The target is the RNAse adapter protein rapZ from Klosneuvirinae, or possibly one domain of it.

Target sequence: MDNNYILNIERELTILTWGKSSRKFKPNESQKNFSVGMISILDYGLNLKKINGKNHELQNLIMSDKSFIQTIKSIVLEIEKNNYNTISICCDQGRHRSVAVAEIIKKIYYPQTNIKHLDL

Starting minibinder: MRAFIKTLIRSLLRYARFQKRVNPKLSHRYEPIERSLREARRELKYGGNSSDIIEKVMEILRYILDIQIIDD

A model of the two together, with the target as the first chain:
Amino acid sequence: MDNNYILNIERELTILTWGKSSRKFKPNESQKNFSVGMISILDYGLNLKKINGKNHELQNLIMSDKSFIQTIKSIVLEIEKNNYNTISICCDQGRHRSVAVAEIIKKIYYPQTNIKHLDL
Amino acid sequence: MRAFIKTLIRSLLRYARFQKRVNPKLSHRYEPIERSLREARRELKYGGNSSDIIEKVMEILRYILDIQIIDD
């Protein structure tokens, strides 16, 4: 019973990731935008120019941020509460944090997700 | 890789201990989580396979998230 949430794993979600530096507004098809810019990734000296949010070490760093658990909780609860099919996630550049969070959400909760990284 | 896994384990341990303090009713859910995280930290310290350890840690993270989403 501990994983009632697994019943939602068949949700066919679309996640669009984008950067505030590249555009002014969330994608039109997005039903709800979530900003993950509060997550910090500057502390560990990763060469951010050479990697993006698909990098597993960056994902581990993002999962270690103090804001991570609350951020995922808020996103998942809002998806399930409103029965969204298409959401967007943004950060400043749209290359690291938003990409990583989208990949982690797919990995943990919604494996049927189609992810479109708009600013990679 | 090992440094980032160590950082993740430390962060999750801190979170579990915090939750035990602020949500005493959930202590029974976080006690096994703490034990599993300490075991993962020990395995990492003694040269355990990094891929196996991160897989275990991700499973623990899912349990933490389940508590926050379903039980809280």

All structures and binding effects described here are inferred by computation, not observed in experiments.

The first trial modifies the binder through L8->T and I69->F, and its predicted affinity falls far below that of the reference, the best design so far. The binder's L8 lies against target M63, and its I69 against target K73, V76, L77 and Y109. The variant docks differently, with T8 hydrogen-bonding to target Y109 and F69 meeting target H56. Disturbing hydrophobic contacts on both the first and third helices may unseat the original pose.

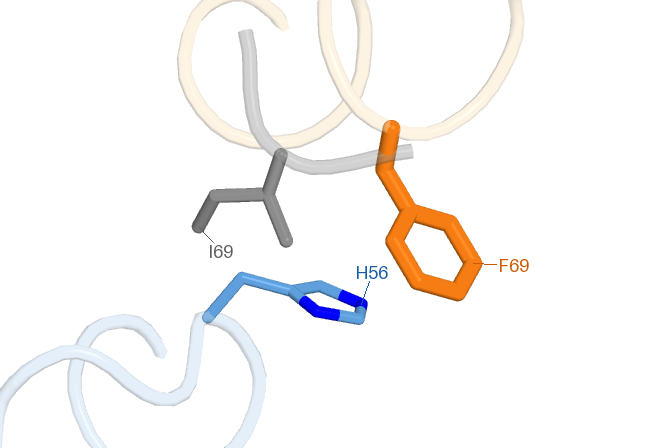
I69->F near target H56, with the old binder laid onto the new pose; the old side chain is gray, the new one orange and target residues blue. Dashes in these pictures mark polar contacts in a single prediction; only those that persist from model to model count as bonds in the text.

After M58->L and Q68->E, the binder is expected to bind far more loosely. In its third helix, M58 rests on target M63 and I108, and Q68 on target K73. The variant has no dependable placement. Branched leucine may fit less well than flexible methionine, though the added charge could also matter.

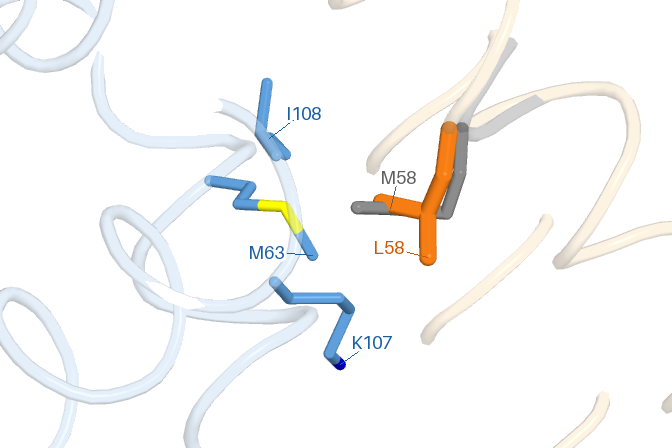
M58->L beside target M63, K107 and I108.

For I5->V and R29->A, the prediction flags a large affinity loss. The binder's I5 only grazes target N60, and R29, in the second helix, has no lasting contact. Even so, the variant cannot be placed reliably, a result these contacts do not explain.

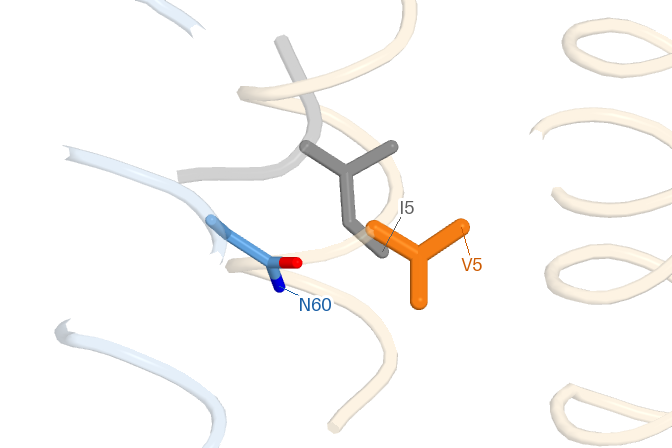
I5->V beside target N60.

The binder bearing L8->Y and R62->W is predicted to underperform the reference by a wide margin. Its L8 normally sits against target M63, and R62 against target I108. With bulky rings at both positions, no clear binding mode emerges, perhaps because they crowd the helices away from the target.

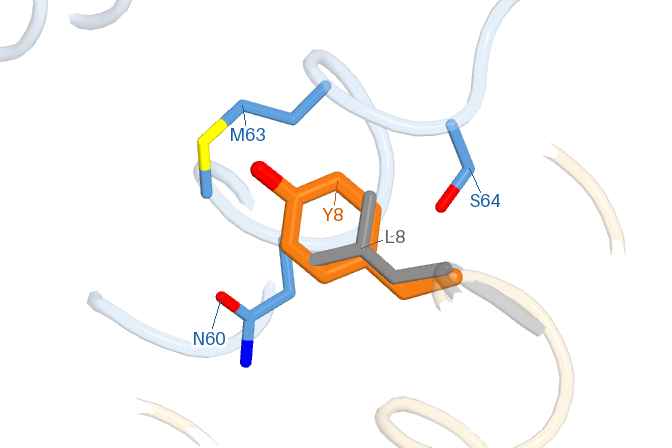
L8->Y near target N60, M63 and S64, with the variant laid onto the earlier pose.

With F4->W and I69->M, modelled affinity declines steeply. The binder's F4 nestles among target Y44, L46, E57 and L61, while its I69 holds the opposite end of the interface. The variant's pose is uncertain. Tryptophan may be too broad for its site, or methionine a poor match for isoleucine's shape.

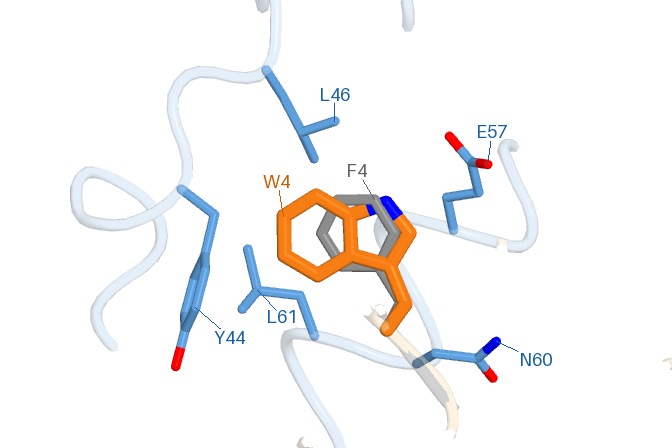
F4->W near target Y44, L46, E57 and L61, with the variant laid onto the earlier pose.

The next trial evaluates T7->I and K25->R. This binder is predicted to bind much more strongly and becomes the reference. In the first helix, T7 only brushes target Y44 and S64, whereas I7 settles against target Y44 and L61. Binder position 25 makes no stable contact before or after. The added hydrophobic contact is therefore the likelier cause, although the edits are not tested separately.

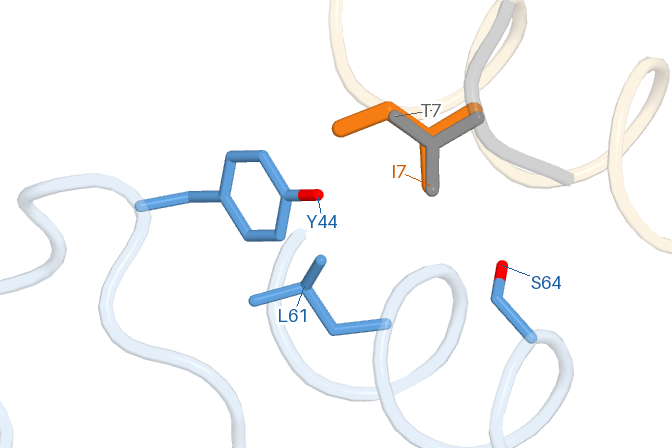
T7->I beside target Y44, L61 and S64.

Through F4->N and I7->D, the binder's predicted affinity falls sharply. Both original side chains cover target Y44 and L61, and the variant has no trustworthy pose. Burying an amide and a charged carboxylate on this hydrophobic patch would probably cost them their water with little in return.

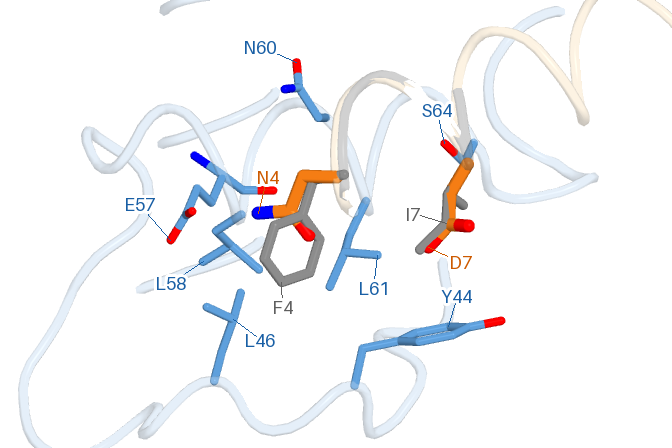
F4->N and I7->D near target Y44, L46 and L61, with the variant laid onto the earlier pose.

After F4->V and I7->G, the binder is expected to hold on far more weakly. Valine offers less surface than the ring it replaces, and glycine has no side chain and tends to destabilize helices. No convincing pose remains, suggesting that target Y44 and L61 need enough bulk against them as well as nonpolar character.

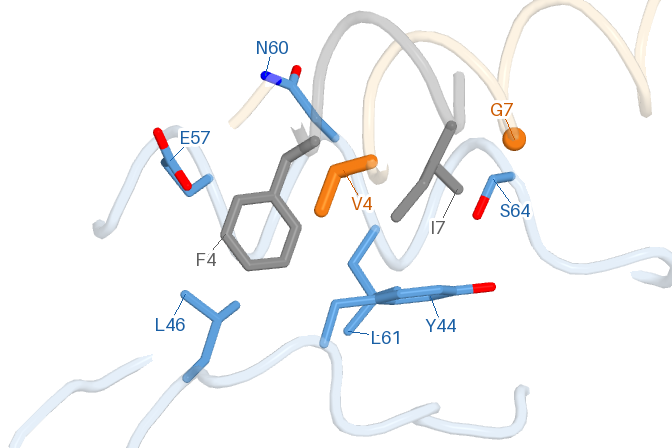
F4->V and I7->G beside target Y44, L46 and L61.

The computed flag on L8->W and Q68->N is a large affinity loss. The binder's L8 contacts target M63 and makes a backbone hydrogen bond with target S64, while Q68 now only skims target I69 and K73. The variant's placement is unresolved. Since L8 is the more engaged, the oversized tryptophan is the stronger suspect.

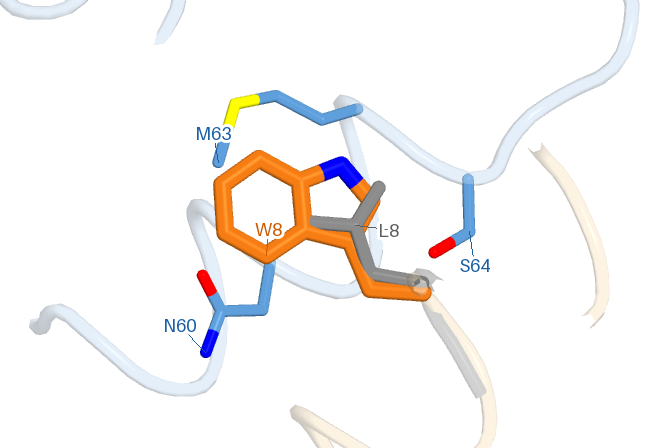
L8->W near target N60, M63 and S64, with the variant laid onto the earlier pose.

The binder bearing I7->S and R62->W is predicted to fall well short of the reference. Serine cannot match I7's coverage of target Y44 and L61. The binder's R62 now lies along target I108 and Y109 and hydrogen-bonds to the backbone of I108, an arrangement tryptophan is unlikely to reproduce. Either edit could explain why no reliable pose is found.

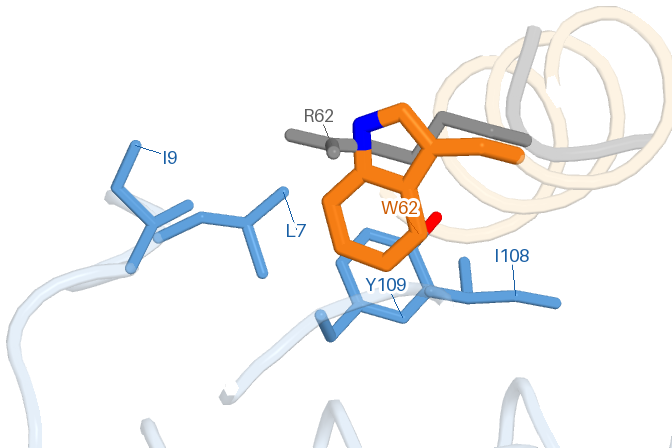
R62->W near target I108 and Y109, with the variant laid onto the earlier pose.

For L12->F and Q68->E, predicted affinity declines, and the reference stays. Locally, both edits look useful: the binder's F12 lies against target M63 and I69, where L12 hardly reached I69, and E68 forms a salt bridge with target K73. However, binder I7 loses target L61, binder L61 loses target M63, and L8 loses its backbone bond to target S64. The new contacts seem to come at the expense of established ones.

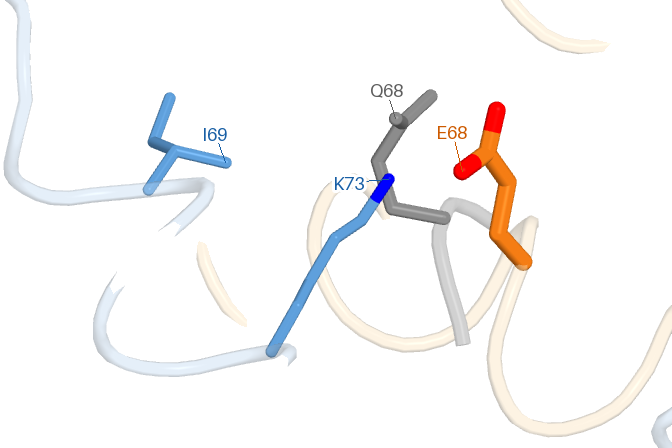
Q68->E beside target I69 and K73.

Next come F4->Y and D72->S. This binder is predicted to bind more strongly and becomes the reference. Its Y4 keeps phenylalanine's contacts and adds a hydrogen bond to the backbone of target Y44. At the binder's tail, S72 gives up the salt bridge with target K73, and D66 also loses a backbone bond to target Y109. Tyrosine plausibly outweighs these losses by adding a hydroxyl to a ring that already fits.

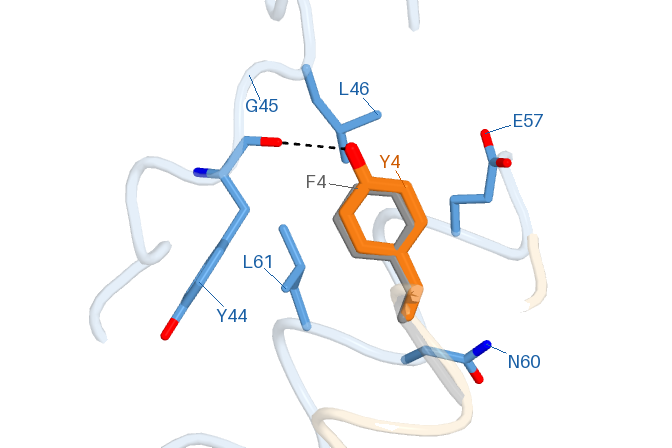
F4->Y beside target Y44, G45, L46, E57 and L61.

When the binder is modified through I54->N and L65->I, its predicted affinity rises, and both edits are carried forward. In the third helix, I54 only grazes target N60, whereas N54 hydrogen-bonds to it, amide to amide. The binder's I65 keeps leucine's contacts with target I69, I72 and Y109 but trades I108 for K73. Other contacts shift too: binder M1, M58 and I69 gain target H56, K107 and Y5 respectively, while binder L61 loses target I108 and binder I69 loses target Y109. The benefit may come from the polar pairing, the resettled helix or both.

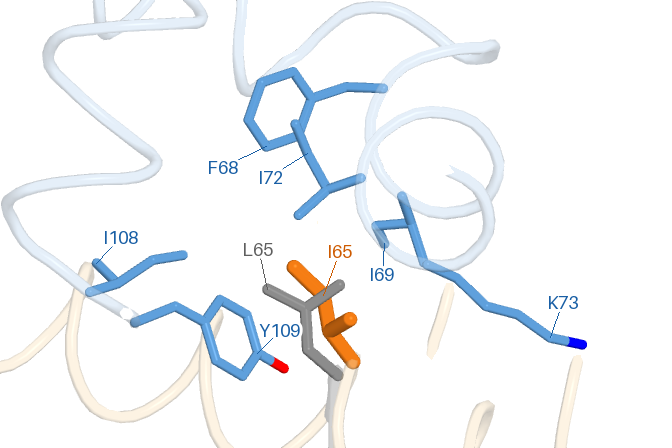
L65->I beside target I69, I72, K73, I108 and Y109.

After R62->S and I69->M, the binder is expected to bind much more loosely. Serine probably cannot reach the backbone of target I108 as arginine does, and methionine changes the shape presented to target Y5, K73, V76 and L77. The variant finds no well-defined pose, and the two effects cannot be separated.

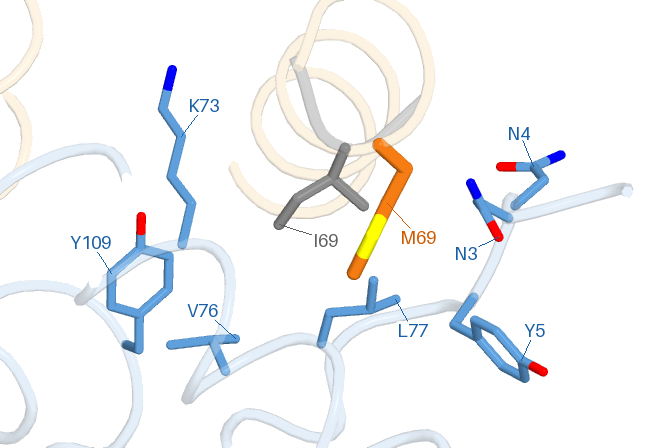
I69->M beside target Y5, K73, V76 and L77.

On M58->F and I69->V, the prediction flags an affinity loss. The binder's F58 keeps target M63 and K107 but loses I108, and the shorter V69 keeps target K73 and L77 but loses Y5 and V76. Despite some gains elsewhere, binder R62 loses its hydrogen bond and binder L61 parts from target F68. The third helix appears to fit less closely.

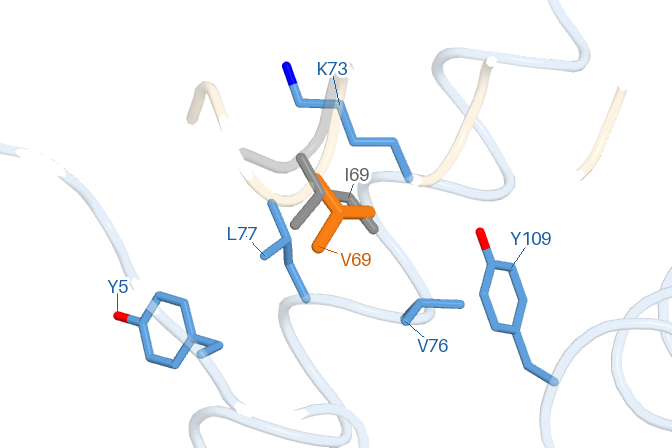
I69->V beside target Y5, K73, V76 and L77.

The binder bearing R62->L and I65->S is predicted to perform far below the reference. Leucine's side chain cannot make arginine's hydrogen bond to target I108, and serine puts a small polar group where I65 meets target I69, I72, K73 and Y109. No secure pose is found, perhaps because neighboring turns of the helix both lose their grip.

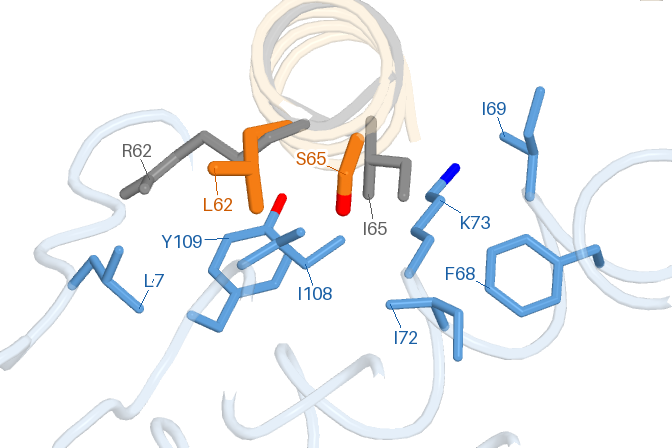
I65->S and R62->L near target I69, I72, I108 and Y109, with the variant laid onto the earlier pose.

With R62->F and Q68->Y, computed affinity declines sharply. Phenylalanine cannot supply R62's hydrogen bond either, and tyrosine adds bulk where the binder's Q68 now makes a backbone hydrogen bond with target K73. The variant cannot be positioned with confidence. Every replacement of R62 so far has had this result, which suggests that arginine matters, though each came with a second edit.

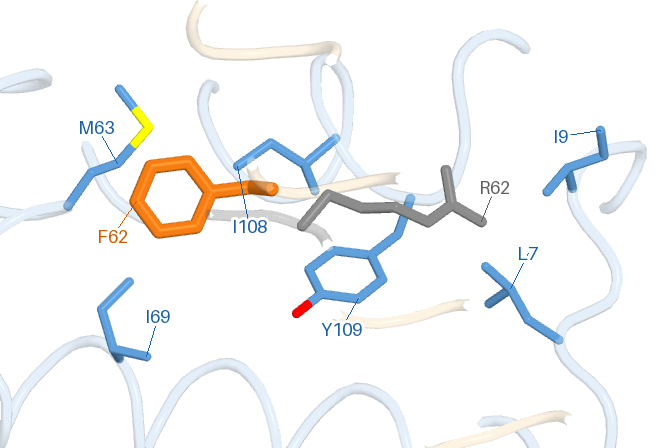
R62->F beside target I108 and Y109.

This trial evaluates L12->V and M58->Y. The binder is predicted to bind more weakly than the reference, so neither edit is kept. Its Y58 retains methionine's contacts with target M63, K107 and I108 and adds a hydrogen bond to target N60. Meanwhile, V12 loses leucine's faint touch on target I69, and binder M1 loses target H56. These small losses do not clearly explain the decline.

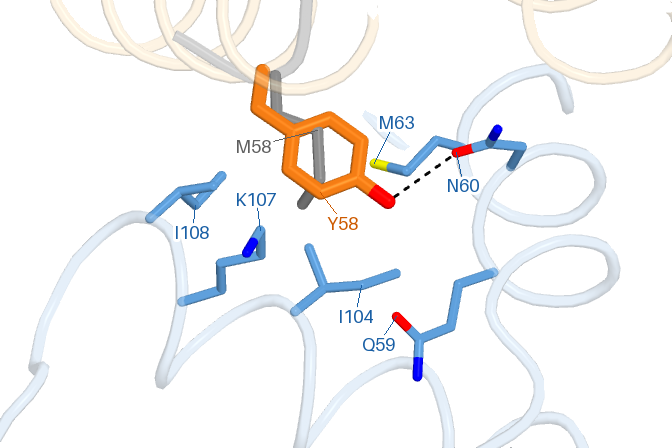
M58->Y beside target N60, M63, K107 and I108.

The best design overall carries F4->Y, T7->I, K25->R, I54->N, L65->I and D72->S. It has a confidently modelled interface and is predicted to bind far better than the starting binder.

Final sequence: MRAYIKILIRSLLRYARFQKRVNPRLSHRYEPIERSLREARRELKYGGNSSDINEKVMEILRYIIDIQIIDS

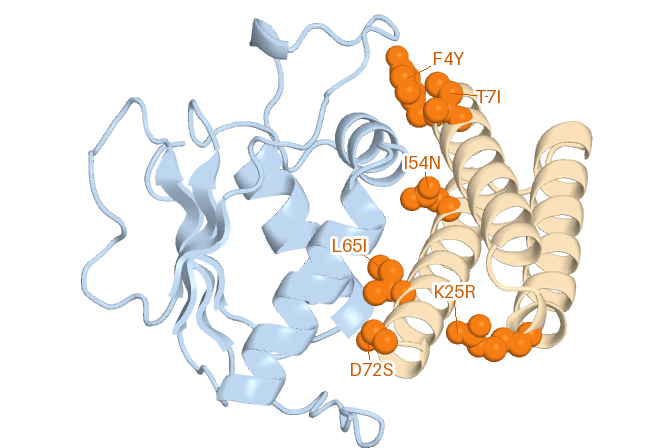
The whole final complex, with the target pale blue, the binder pale orange and side chains that differ from the start as orange spheres.

Against this target, the predictions favor two helices with closely fitted hydrophobic side chains. On the binder's first helix, they favor tyrosine at 4 and isoleucine at 7 to cover target Y44 and L61, and leucine at 8 against target M63. The binder's S11 and Y15, never edited, extend this face to target S64 and I69.

On the third helix, they favor flexible methionine at 58, unedited leucine at 61, and isoleucines at 65 and 69, spanning the target surface from M63 and I108 through I69 and I72 to V76 and L77. The favored polar side chains have specific partners: binder Y4 and R62 reach the target backbone at Y44 and I108, and binder N54 meets target N60.

The predictions argue against small or strongly polar residues at binder positions 4, 7 and 65, rings at 8 and 58, tryptophan at 4, and replacing R62 or I69. A salt bridge to target K73 appears dispensable, and an extra contact does not guarantee a better prediction. Because every trial pairs two edits, these preferences for individual positions remain inferences.